# An antibody interface on a bacterial Aha1-like protein

A tyrosine on a β-strand, just beyond a loop rich in proline and glycine, marked the site examined here. The target was a bacterial Activator of Hsp90 ATPase homologue 1/2-like C-terminal domain-containing protein, possibly a single domain of it, and the binder was an antibody Fv. All structures and binding effects described here were computed, not measured.

Target sequence: MSERSAKHSTFVIERNYKHSPARVFAAWAGQAAKASWFPKAEEFDFRVGGREFNRGGPPGGPVYTFDACYQEIVQNTRIVYSYTLNMEDKRMSVSVTTVEFESVDGGTRLIYTEQGVFLDGLDTPEQREHGTKVMLDRLGEVLDAQ

Starting design: VH: EVQLVQSGPELKKPGASVKVSCKASGYLFMFDGINWVRQAPGQGLEWMGWIIILNHEKTYADDFKGRFVFSLDTSVSTAYLQISSLKAEDTAVYYCERANEDSNWGQGTLVTVSS VL: DIQVTQSPSSLSASVGDRVTITCITSTDIGNKLNWYQQKPGKVPKLLISGASTLKPGVPSRFSGSGSGTDFTLTISSLQPEDVATYYCLQYYTNTLTFGQGTKVEIK

Each candidate was made from the current lead, the best design up to that point, and compared with it. Binder residues are prefixed VH or VL, and unprefixed residues belong to the target. Numbering runs sequentially along each chain and follows no antibody scheme.

## The heavy-chain loops against the strands and the proline-rich loop

The first candidate carried VH F31->L in CDR-H1, where the phenylalanine lay against N54, R55, G56, Y64, T65, F66 and L85 on the target's strands. The modelled interface deteriorated sharply. Leucine reached only Y64, while VH M30 exchanged F38 for G131. A branched aliphatic side chain probably could not cover the surface that the flat ring had spanned.

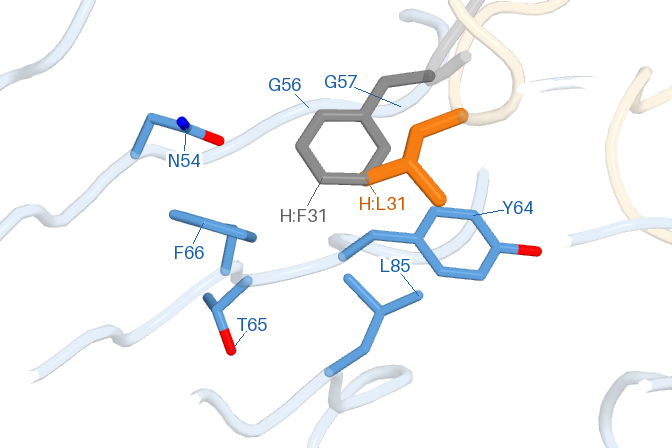
VH F31->L is shown with the old side chain in gray, the new one in orange and target residues, including N54, G56, Y64, F66 and L85, in blue. In every panel, a dashed line is a polar contact in that particular model; the discussion ignores those that don't recur across predictions.

In CDR-H3, VH N100->D placed a negative charge on a residue that only grazed P59. The substitution was predicted to be neutral and was not retained. Aspartate made no lasting contact with the target, suggesting that this position contributed little directly.

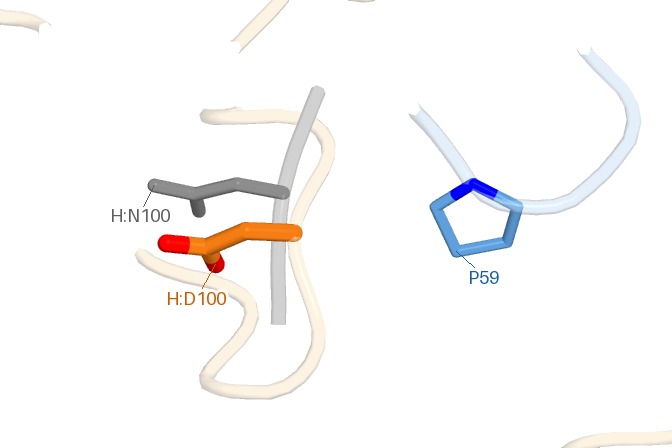
VH N100->D is shown beside P59.

VH N55->D made the same exchange in CDR-H2, where asparagine rested against M92 and D123 and hydrogen-bonded to the backbone of L122. The modelled interface was about as good as before, and the lead stood. Aspartate kept M92 and gave up L122 and D123, but it packed against Y64 and formed a hydrogen bond with it. Nearby, VH I52 gained P62 and VH W50 lost P58. One polar interaction seemed to compensate for another.

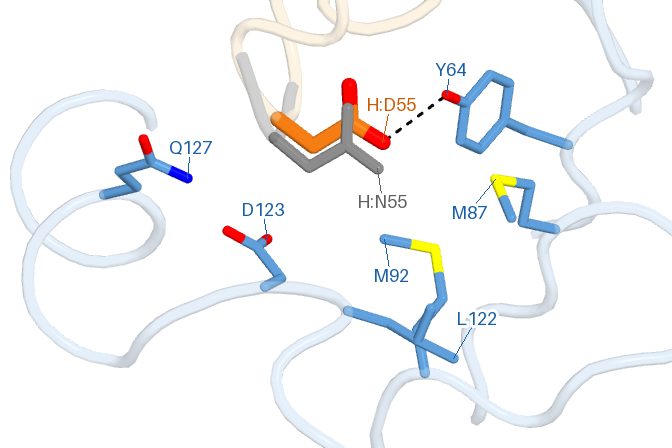
Y64, M92, L122 and D123 are drawn around VH N55->D.

VH G33->N added a side chain at a CDR-H1 position that just brushed P58. This was predicted to be deleterious. The asparagine settled against P58, VH F31 gained P39 and VH I52 gained P62, so the contacts did not explain the result. Glycine may have allowed a backbone shape or a close approach that asparagine strained.

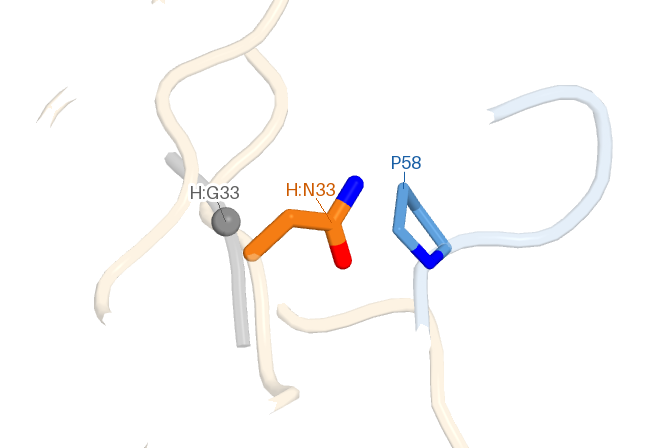
VH G33->N appears next to P58.

## CDR-L3 and CDR-H2 around the loop

The next candidate, VL L96->K, replaced a CDR-L3 leucine in faint contact with P59 and G60. The modelled interface deteriorated. Lysine hydrogen-bonded to the backbone of P59, but the backbone hydrogen bond between VL Y91 and G60 disappeared, and VH F29 and VH M30 both lost F38. The new bond probably did not repay these losses or the cost of placing a charge beside an uncharged loop.

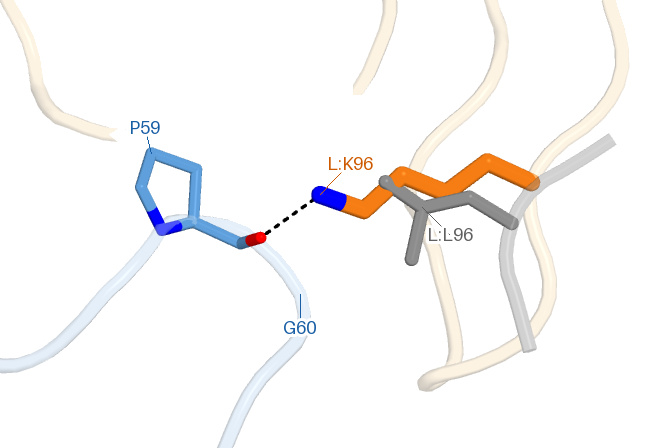
VL L96->K is drawn with P59 and G60.

VH E57->F, VL Y91->S and VL L96->S were introduced together. Beforehand, VH E57 skimmed Y64, VL Y91 lay against P59 and shared a backbone hydrogen bond with G60, and VL L96 lightly touched P59 and G60. The combination was predicted to be harmful. VH F57 packed against P62 and M87, but VL S91 scarcely reached the loop and VL S96 had no stable contact. VH F31 also traded L85 for P39, and VH N55 gained Y64. A looser light-chain hold on the loop was a plausible cause, although no single substitution could be blamed.

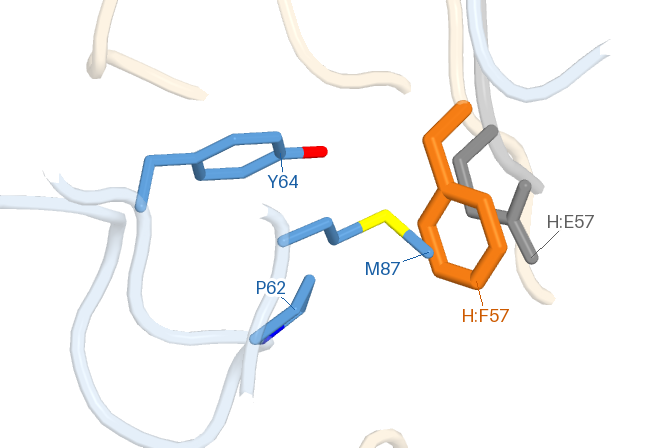
The close-up shows VH E57->F with P62, Y64 and M87.

## Hydrophobic side chains of CDR-H1 and CDR-H2

VH L54->A shortened a CDR-H2 leucine that sat against Y64, L85 and M92. The change was predicted to be deleterious. Alanine retained Y64, and its backbone hydrogen-bonded to Q127, but it no longer reached L85 or M92. VH F29 and VH M30 left F38 and picked up M135 and L85, respectively. This hydrophobic patch apparently needed more than a methyl group to cover it.

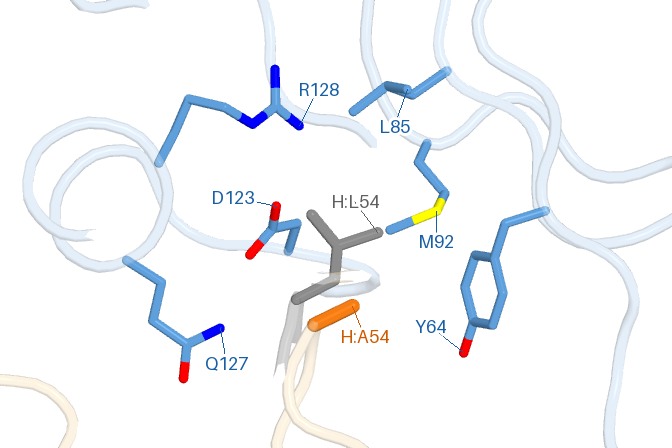
VH L54->A is shown with Y64, L85, M92 and Q127.

VH Y27->F removed the hydroxyl from a CDR-H1 tyrosine that leaned on W37 and R138. It was predicted to be harmless but offered no advantage, so the starting design remained the lead. Phenylalanine kept R138 and touched M135 in place of W37, which suggested that the hydroxyl was dispensable.

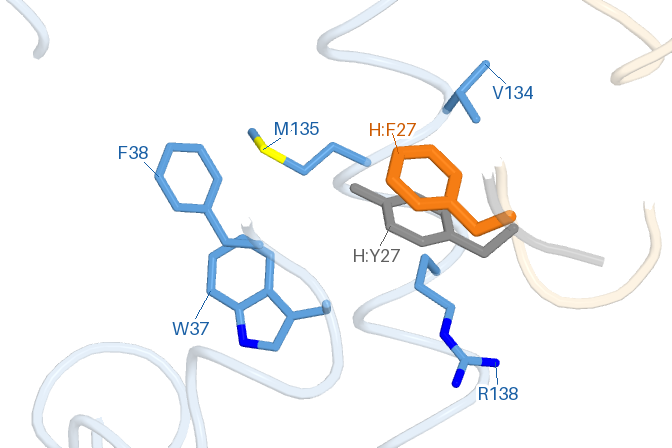
W37, M135 and R138 are drawn beside VH Y27->F.

Another candidate combined VH I52->V and VH K58->L in CDR-H2 with VH A99->S in CDR-H3. The isoleucine had contacted P58 and Y64, the alanine had contacted P58, and the lysine had no consistent partner on the target. The modelled interface improved, and this candidate became the current lead.

Valine kept the isoleucine's partners, leucine found no consistent partner, and serine only grazed P58 and P59. The gains lay elsewhere: VH F31 reached P39, VH N55 reached Y64 and VH E57 reached M87, although VH W50 lost P58. The loops may have settled into a better fit, but the share of each substitution was unresolved.

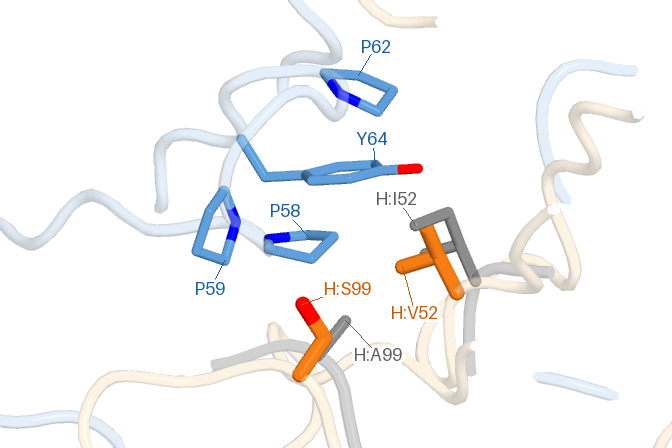
VH I52->V and VH A99->S appear with P58, P59, P62 and Y64.

## The far side of the loop and the adjoining strands

On that lead, VL N94->F put an aromatic ring in CDR-L3, where asparagine had made only glancing contact with G60. The substitution was predicted to be beneficial and was carried forward. Phenylalanine packed against G61, P62 and E88. In addition, VH W50 hydrogen-bonded to the backbone of G60, and VL L96 closed onto the same glycine. Glycine leaves the backbone exposed and proline offers a nonpolar ring, so this stretch probably suited a broad, flat side chain.

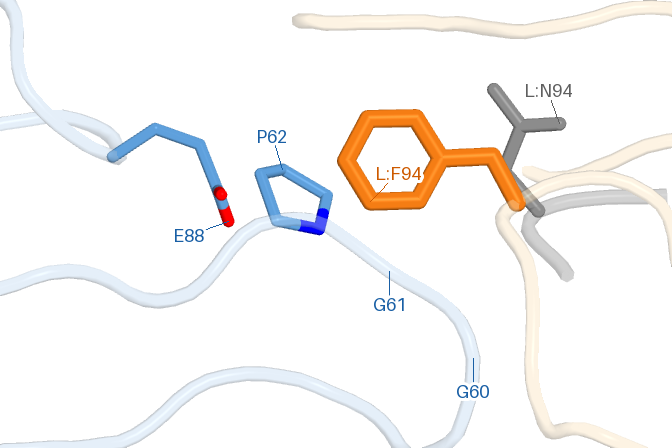
VL N94->F is shown alongside G60, G61, P62 and E88.

VH N55->Y enlarged a CDR-H2 residue that, in the current lead, touched Y64, M92 and D123 and hydrogen-bonded to Y64 and the backbone of L122. This was predicted to be severely harmful. The complex could not be modelled with confidence, so no new contacts could be assigned. Because aspartate had been tolerated here, the likely difficulty was the bulk of tyrosine in a space suited to a short polar group.

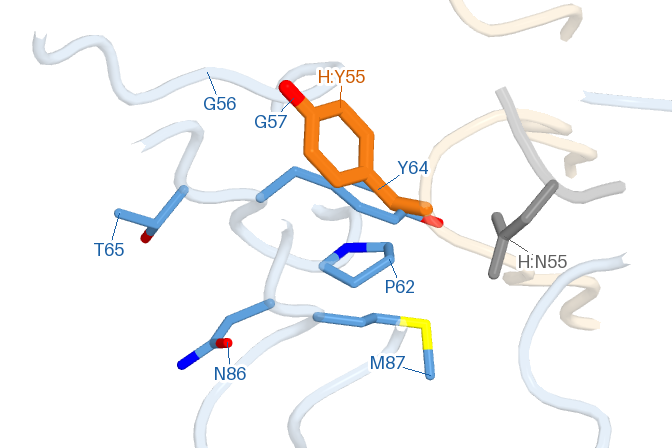
VH N55->Y is overlaid on the earlier design's pose, with P62, Y64, T65 and M87 drawn.

## CDR-H1 between helix and strands

VH Y27->L replaced a ring that by then lay along the helical residues V134, M135 and R138. The effect was predicted to be neutral, and tyrosine was kept. Leucine touched only R138. Together with the earlier phenylalanine result, this suggested that the extent of packing at this position mattered little.

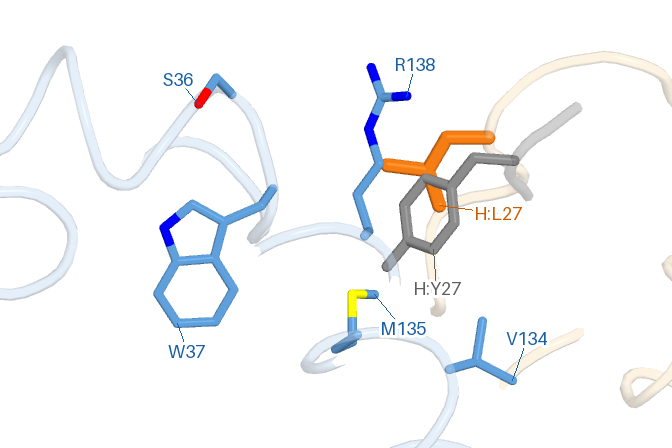
VH Y27->L is drawn with W37, V134, M135 and R138.

VH F31->Y added a hydroxyl to the ring that, in the current lead, rested on P39, R55, G56 and Y64. The modelled interface improved, and the candidate took over as lead. Tyrosine preserved those contacts, extended to G57 and hydrogen-bonded to N54. VH F29 lost W37, and VH W50 lost its hydrogen bond to G60. Keeping the aromatic surface while adding a polar anchor probably outweighed those losses.

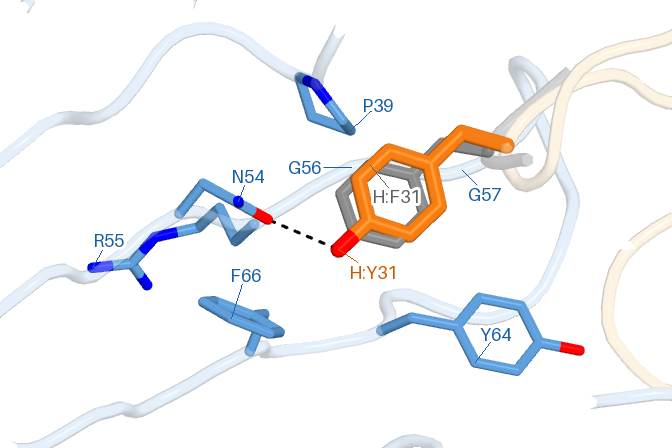
P39, N54, R55, G56, G57 and Y64 are shown around VH F31->Y.

VH Y31->K then exchanged that tyrosine, with its packing and its hydrogen bond to N54, for a flexible, positively charged side chain. The substitution was predicted to be strongly deleterious and was discarded. No reliable binding arrangement emerged. Like the leucine result, this pointed to a need for an aromatic ring, which lysine's length and hydrogen-bonding ability did not seem to replace.

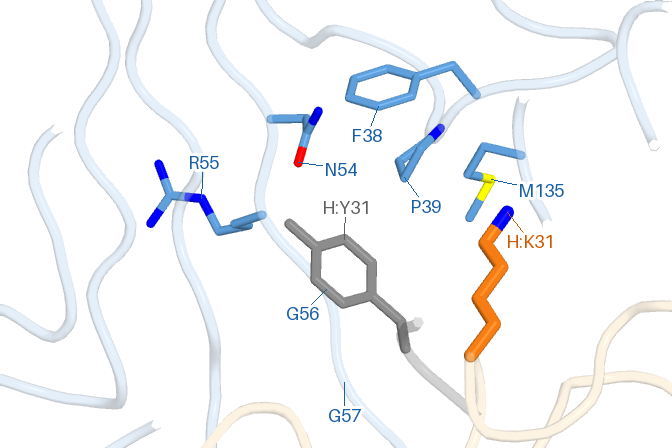
VH Y31->K is superimposed on the earlier design's pose, with F38, P39, N54 and G56 drawn.

## The interface as a whole

The best design overall carried VH F31->Y, VH I52->V, VH K58->L, VH A99->S and VL N94->F. Its modelled interface was greatly improved over that of the starting design and was predicted with confidence.

Final design: VH: EVQLVQSGPELKKPGASVKVSCKASGYLFMYDGINWVRQAPGQGLEWMGWIVILNHELTYADDFKGRFVFSLDTSVSTAYLQISSLKAEDTAVYYCERSNEDSNWGQGTLVTVSS VL: DIQVTQSPSSLSASVGDRVTITCITSTDIGNKLNWYQQKPGKVPKLLISGASTLKPGVPSRFSGSGSGTDFTLTISSLQPEDVATYYCLQYYTFTLTFGQGTKVEIK

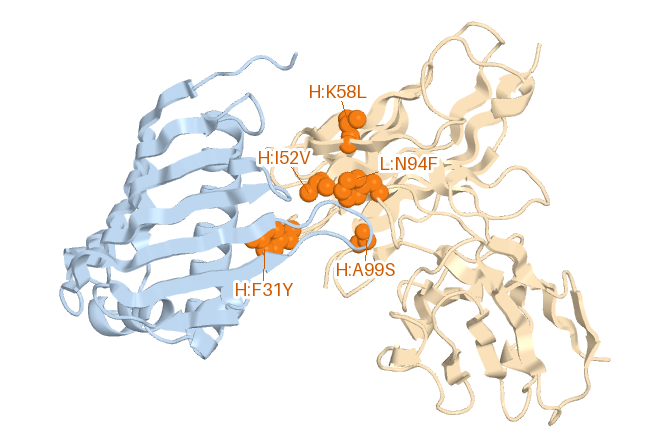
The whole final complex is shown with the target in pale blue, the binder in pale orange and the side chains that differ from the start as orange spheres.

The predictions favored an interface built around Y64 and the loop from P58 to P62. On the strands, they called for an aromatic ring at VH 31, preferably a tyrosine able to hydrogen-bond to N54, a hydrophobic side chain of leucine's size at VH 54, and a short polar one at VH 55. Along the loop, where VH W50 and VH V52 also lay, they favored an aromatic ring at VL 94, glycine at VH 33 and leucine at VL 96. Support for VL Y91, VH V52, VH L58 and VH S99 came only from combined substitutions, while VH 27 and VH 100 tolerated the replacements tried.

The predictions argued against removing the ring at VH 31, enlarging VH 33 or VH 55, trimming VH 54 to alanine, and placing a positive charge at VL 96.